The starting design is an antibody Fv that sits against a bacterial 8-oxo-dGTP diphosphatase, with its first heavy-chain loop (CDR-H1) on a largely acidic helix and its light chain on a neighbouring loop and strand. All structures and binding effects described here are computed, not measured.

Target sequence: MKHVTVAAAILIKDGKVFSAQRKDFGEMAKRWEFPGGKLEEGESGEAAIVREIKEELDTDIRVIKYLSTVEYQYKTFSITMSGYLCEILAGDLVLSEHLCAKWLGKDELYSVPWADADIPLVQAIEGMLV

Starting design: VH: QVQLQESGPGLVKPSETLSLTCTVSGFWSRKRPKHWVRQAPGKGLEWLGVIKPDGSTDYNTPFTSRLTISVDTSKNQFSLKLSSVTAADTAVYYCARNTETLLVHWGQGTLVTVSS VL: EIVLTQSPDFQSVTPKEKVTITCRASQSIKDELHWYQQKPDQSPKLLIKHTEYPFSGIPSRFSGSGSGTDFTLTINSLEAEDAATYYCQQGLELPLTFGQGTKLEIK

The two are predicted to dock like this:
Amino acid sequence: MKHVTVAAAILIKDGKVFSAQRKDFGEMAKRWEFPGGKLEEGESGEAAIVREIKEELDTDIRVIKYLSTVEYQYKTFSITMSGYLCEILAGDLVLSEHLCAKWLGKDELYSVPWADADIPLVQAIEGMLV
Amino acid sequence: QVQLQESGPGLVKPSETLSLTCTVSGFWSRKRPKHWVRQAPGKGLEWLGVIKPDGSTDYNTPFTSRLTISVDTSKNQFSLKLSSVTAADTAVYYCARNTETLLVHWGQGTLVTVSS
Amino acid sequence: EIVLTQSPDFQSVTPKEKVTITCRASQSIKDELHWYQQKPDQSPKLLIKHTEYPFSGIPSRFSGSGSGTDFTLTINSLEAEDAATYYCQQGLELPLTFGQGTKLEIK
């Protein structure tokens, strides 16, 4: 059984949260997610998310706080995902790995098909949205 | 902001080796594949090859015996060597990156002329 | 290797008109078709990725469509700045291949 340990960035701006659509590949094809990626050996979740957002989105962020960790079992792998509330320091969220992205307000939050593992984090932050 | 810049000699003699370097300013990413593409004057784009994060390479079929792509992470650079050049290798050479199959960041290009 | 054939090779177009450029693959490439714009003396710029998804900052007049072997780039209401050569590229497998290019000029 494959297992991955990942960090996810929750970016909130003007009462909306950033969500990005995965490529059409694998079990989570075209699902929407908080951006992030796998931790490297010896890397903290905070360091991983800063590095991953810079790599994936050409964007500098800082971590405001840890929110929670989700454990989830997909059909082909299991995931431990730690969510971090982050703020953008610089950059324009350039998409090279994702198909597209949206800033979702409260009324739009569930208008996209979120990846299953992300749902507990979506629920945890919906009170921060307008 | 990621920027790629090609450098190297603009003139190479036939039968010699064309050698170019791409310097990445801004975030050097170990996980992003690095590519070389060329464009002969007045012609279309031709993909030359890629070096992947694990160090493995894939080269376009006509170049498999002549092309070497390498990385120097300590200098935030990756390089192209094309041996035994002819006039047919005269082109603008571009470095590029982001995924194994999608080219998001491109250098500005450098013209290399193969002439006696 | 996968061959991409663009049509037309060249087109002279009046501003504000709709432009359609096609790309045909020699075998199915699913949705792994990308479009690049190259203006004179510039490097290519990614325009549309994965058939239909505009890259960041691309004007809304650019759209892509298709699947399998037949793909289209559409420019609604052409602007003078769109004078360029457009290339399709398949990303299904290595070696990566490009179409031969379509040059657009403004009348």

Numbering is sequential along each chain and follows no antibody scheme. Heavy-chain Phe27 rests on target Lys54 and Glu55. Heavy-chain Lys31 forms salt bridges with target Glu40 and Glu52, and heavy-chain Arg32 with target Glu97. In CDR-H3, Asn98 and His105 hydrogen-bond to target Ser96 and Asp58, respectively. Light-chain Lys49, His50, Tyr53 and Phe55 line the target between Val94 and Cys100. Each candidate is compared with the parent sequence, meaning the best design so far.

The sequence containing heavy-chain S29N+R32K is predicted to bind more tightly than the starting design. In CDR-H1, Ser29 only grazes target Glu55, whereas Asn29 packs against it and hydrogen-bonds to target Asp58 and the backbone of Lys54 and Glu55. Lys32 trades the arginine's links to target Glu97 and the Glu55 backbone for a salt bridge with Asp58. Heavy-chain Val2 and Phe27 also settle against Asp58, while heavy-chain His105 and light-chain Phe55 lose their contacts. Fuller engagement of this aspartate may explain the gain, though neither replacement is isolated. Both carry forward.

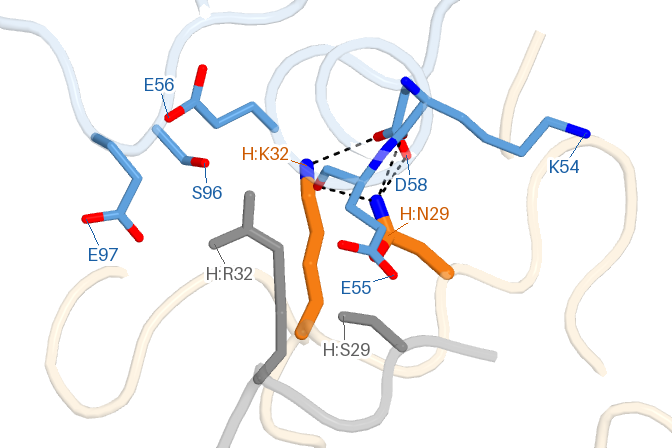
Heavy-chain S29N+R32K near target Lys54, Glu55, Asp58 and Glu97, with old side chains gray, new ones orange and target residues blue. Each close-up shows one of several predicted models, with close polar atoms joined by dashes; a bond that most other predictions lack is treated as absent in the text.

If heavy-chain N98G is tested, it should come out ahead of the parent sequence. Asn98 in CDR-H3 leans on target Ser96, while glycine makes no lasting contact. Light-chain Phe55, however, regains target Val94, so removing the side chain may let the neighbouring surfaces fit better. The replacement is kept.

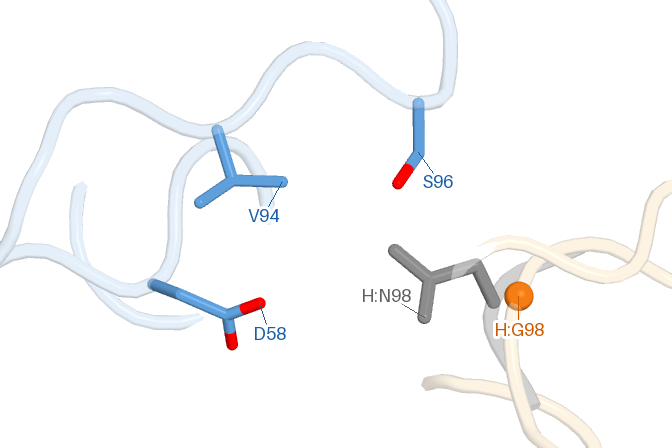
Heavy-chain N98G with target Asp58, Val94 and Ser96.

Carrying heavy-chain N29S + light-chain P54R, the modelled complex appears more stable than that of the parent sequence. The restored Ser29 keeps the packing and backbone hydrogen bond at target Glu55 but gives up the bonds to Lys54 and Asp58. Light-chain position 54, in CDR-L2, has no steady contact as either residue. Elsewhere, heavy-chain Lys31 gains a salt bridge to target Glu52, and heavy-chain Lys32 and Thr99 gain packing against target Glu56 and Glu97, respectively. The benefit may be indirect and cannot be assigned to one replacement. Both enter the parent sequence.

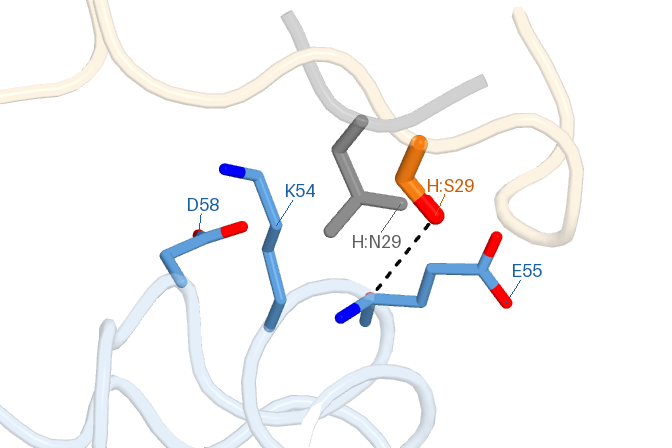
Heavy-chain N29S beside target Lys54, Glu55 and Asp58.

In the computed complex, the heavy-chain R97Y variant binds less favorably than the parent sequence. Arg97 in CDR-H3 forms a salt bridge with target Asp58, which neutral tyrosine cannot supply. Heavy-chain His105 picks up a hydrogen bond to that aspartate, but the packing on target Glu56 and Glu97 disappears. The lost charge pair is a likely cause, and Arg97 stays.

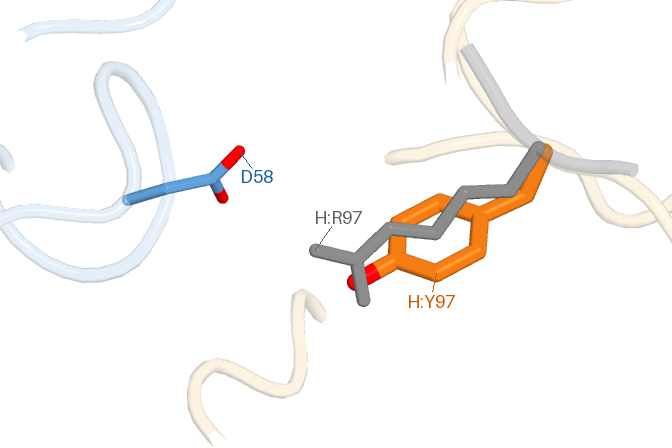
Heavy-chain R97Y and target Asp58.

Heavy-chain K31H+T99Q is predicted to render the binder far less sticky toward the target. In the parent sequence, Lys31 pairs with target Glu52 and rests on Glu55, while Thr99 in CDR-H3 lies against target Ser96 and Glu97. The candidate cannot be placed reliably, so its contacts are unknown. A mostly neutral histidine would probably weaken the charge pair, but either replacement could be responsible. Neither is kept.

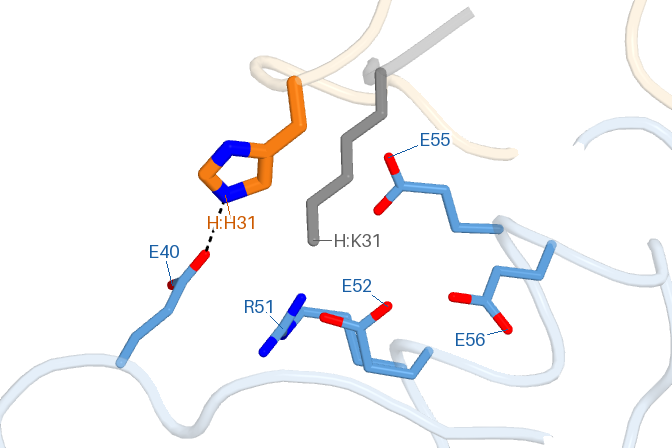
Heavy-chain K31H with target Glu40, Arg51, Glu52, Glu55 and Glu56.

The sequence containing heavy-chain V104F is expected to bind far more loosely than the parent sequence. Val104 in CDR-H3 touches target Ser96, and phenylalanine reaches Leu95 as well. Heavy-chain Lys32 gains a hydrogen bond to the target Glu55 backbone but leaves Glu56, and heavy-chain Thr99 leaves target Glu97. The bulky ring may push its neighbours out of place. Valine is retained.

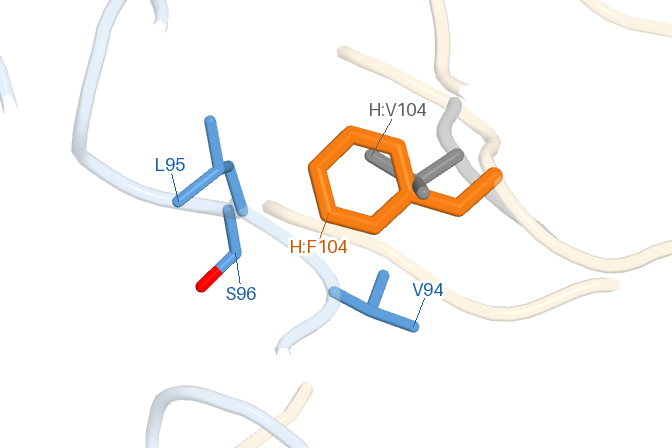
Heavy-chain V104F beside target Val94, Leu95 and Ser96.

With heavy-chain S29N+K34Y, the predicted complex appears far less stable than that of the parent sequence. Asn29 makes the same contacts with target Glu55 as serine, and position 34, also in CDR-H1, has no steady contact before or after. Heavy-chain Phe27, however, loses target Asp58, Thr59 and Asp60, which suggests that the pair disturbs how the loop lies. Both replacements are dropped.

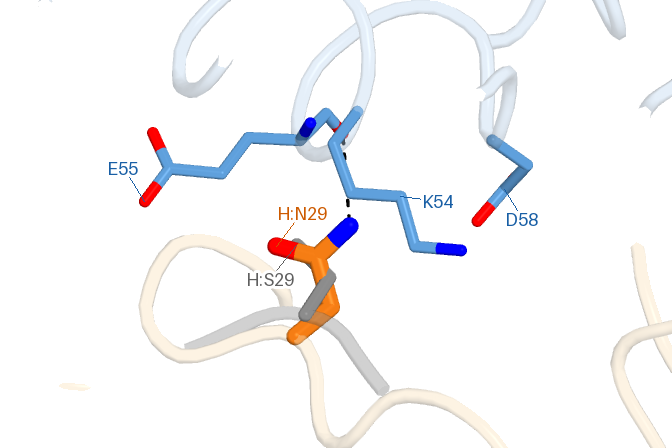
Heavy-chain S29N with target Lys54, Glu55 and Asp58.

A candidate with heavy-chain F27N should, by prediction, come out far behind the parent sequence. The Phe27 ring spreads across target Lys54, Asp58, Thr59, Asp60 and Gly91. Asparagine still touches Lys54 and hydrogen-bonds to its backbone and to Asp58, but covers much less of the patch. Heavy-chain Lys31 also slips off target Glu55. The new hydrogen bonds apparently cannot repay the loss of broad packing, so Phe27 stays.

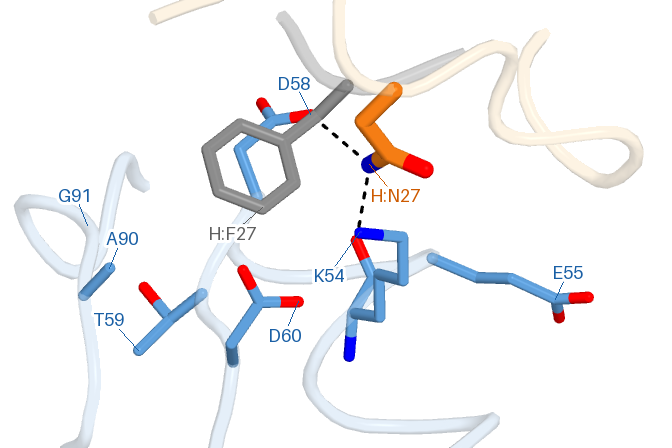
Heavy-chain F27N among target Lys54, Asp58, Thr59, Asp60 and Gly91.

As modelled, the heavy-chain F27Y+K32H variant binds far less favorably than the parent sequence. Tyr27 lies on target Lys54 and Glu55, away from the rest of the phenylalanine's patch. His32 touches target Glu55 in place of the lysine's packing on Glu56 and salt bridge with Asp58. Heavy-chain Ser29 and Arg30 lose their polar links to target Glu55, and heavy-chain Thr99 loses target Glu97. The added hydroxyl, the lost charge or both may unseat the loop. Neither replacement carries forward.

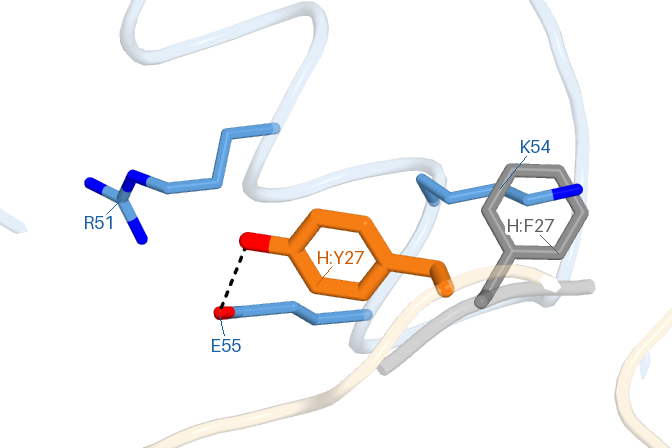
Heavy-chain F27Y near target Arg51, Lys54 and Glu55, with the old binder laid onto the new pose.

Heavy-chain S29R + light-chain K49G is expected to make the binder much less sticky than the parent sequence. Ser29 hydrogen-bonds to the target Glu55 backbone, while the framework residue Lys49 bonds to the backbone of target Leu95 and His98 and rests on Leu99. No trustworthy arrangement emerges for this candidate. Arginine may crowd the helix, and glycine has no side chain to replace the lysine's bonds, but the effects cannot be separated. The pair is set aside.

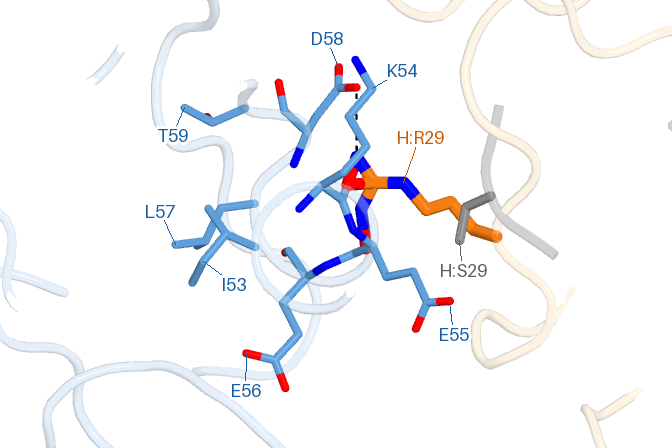
Heavy-chain S29R along the target stretch from Ile53 to Thr59.

The sequence containing light-chain L92K is predicted to bind about as tightly as the parent sequence. Neither leucine nor lysine at this CDR-L3 position holds a contact with the target, so the added charge presumably finds no partner. The replacement is not adopted.

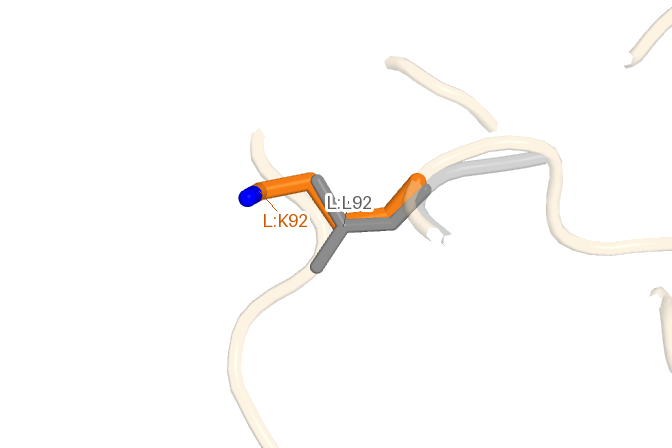
Light-chain L92K, with no target residue close enough to be drawn.

If light-chain D31H is tested, it should come out roughly level with the parent sequence. Asp31 in CDR-L1 lies near the like-charged target Asp24. Histidine removes that pairing but forms no steady contact, and the result suggests that the repulsion costs little. Asp31 remains.

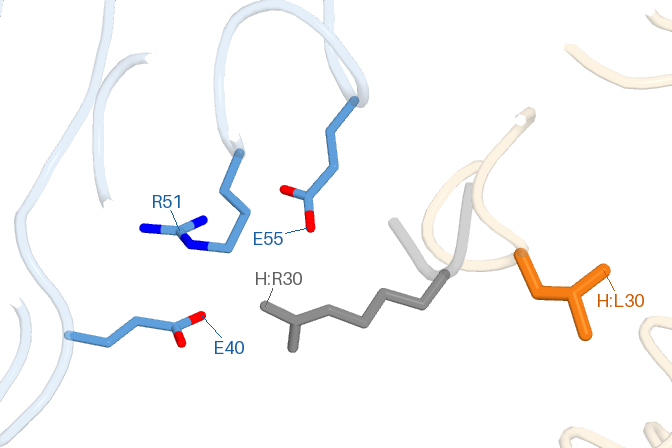
Light-chain D31H and target Asp24.

Carrying heavy-chain R30L + light-chain F55S, the computed complex appears far less stable than that of the parent sequence. Arg30 in CDR-H1 forms salt bridges with target Glu40 and Glu55 despite the nearby target Arg51, and Phe55 in CDR-L2 covers target Val94. Neither new residue engages the target, and heavy-chain Val2, Phe27 and Ser29 also lose contacts. Charge pairing and hydrophobic packing go together here, so their shares of the loss are unknown. Neither replacement is kept.

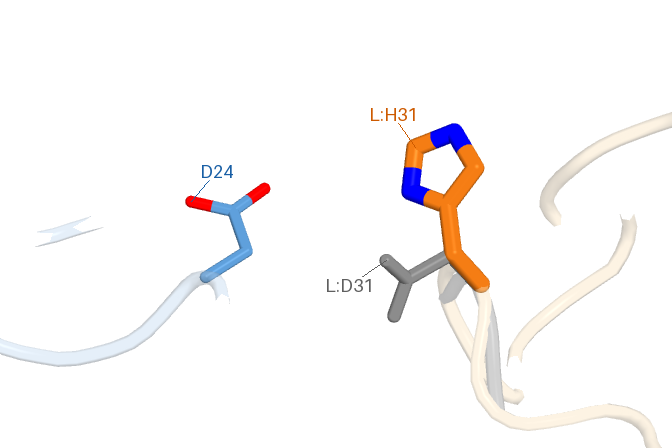
Heavy-chain R30L with target Glu40, Arg51 and Glu55.

In the modelled complex, the heavy-chain S29N + light-chain R54S variant binds far less favorably than the parent sequence. Asn29 keeps the contacts with target Glu55 and adds a hydrogen bond to Asp58, while heavy-chain Lys32 loses target Glu56. Light-chain position 54 makes no lasting contact either way. These small changes do not explain so large a drop, and the parent sequence stands.

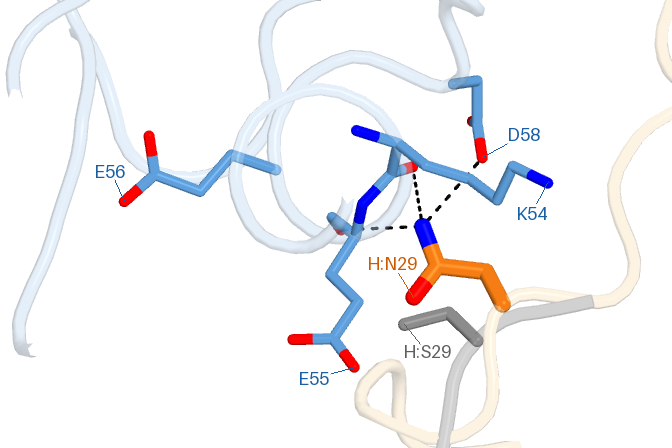
Heavy-chain S29N near target Lys54, Glu55, Glu56 and Asp58.

The best design overall carries heavy-chain R32K+N98G and light-chain P54R, with heavy-chain position 29 back at serine. It is predicted to bind far better than the starting design, and its interface is modelled with confidence.

Final design: VH: QVQLQESGPGLVKPSETLSLTCTVSGFWSRKKPKHWVRQAPGKGLEWLGVIKPDGSTDYNTPFTSRLTISVDTSKNQFSLKLSSVTAADTAVYYCARGTETLLVHWGQGTLVTVSS VL: EIVLTQSPDFQSVTPKEKVTITCRASQSIKDELHWYQQKPDQSPKLLIKHTEYRFSGIPSRFSGSGSGTDFTLTINSLEAEDAATYYCQQGLELPLTFGQGTKLEIK

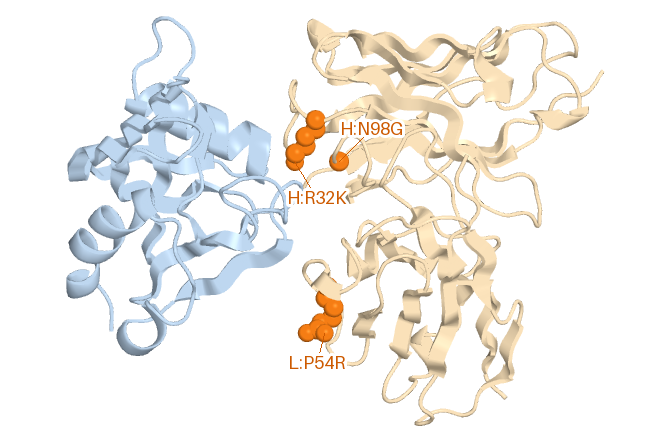
The whole final complex, with the target pale blue, the binder pale orange and the side chains that differ from the start as orange spheres.

Against this target, the predictions favor positive heavy-chain side chains facing the acidic surface: Arg30 at target Glu40 and Glu55, Lys31 at target Glu52, and Lys32 and Arg97 at target Asp58. They also favor phenylalanine at heavy-chain position 27, spread over the patch around target Thr59, and compact CDR-H3 residues (Gly98, Thr99 and Val104) near target Ser96. On the light chain, the favored design uses Lys49 to bond to the target backbone and the rings of His50, Tyr53 and Phe55 to cover target Val94, Leu99 and Cys100. Of these preferences, only those at heavy-chain positions 27, 97, 98 and 104 rest on single replacements. Heavy-chain Ser29 and light-chain Arg54 belong to the best combination, but their separate contributions are unresolved.

The predictions argue against removing the heavy-chain charge pairs, trading the heavy-chain Phe27 ring for a small polar group, or putting a bulky ring at heavy-chain position 104. The charge changes tried at light-chain positions 31 and 92 make little predicted difference.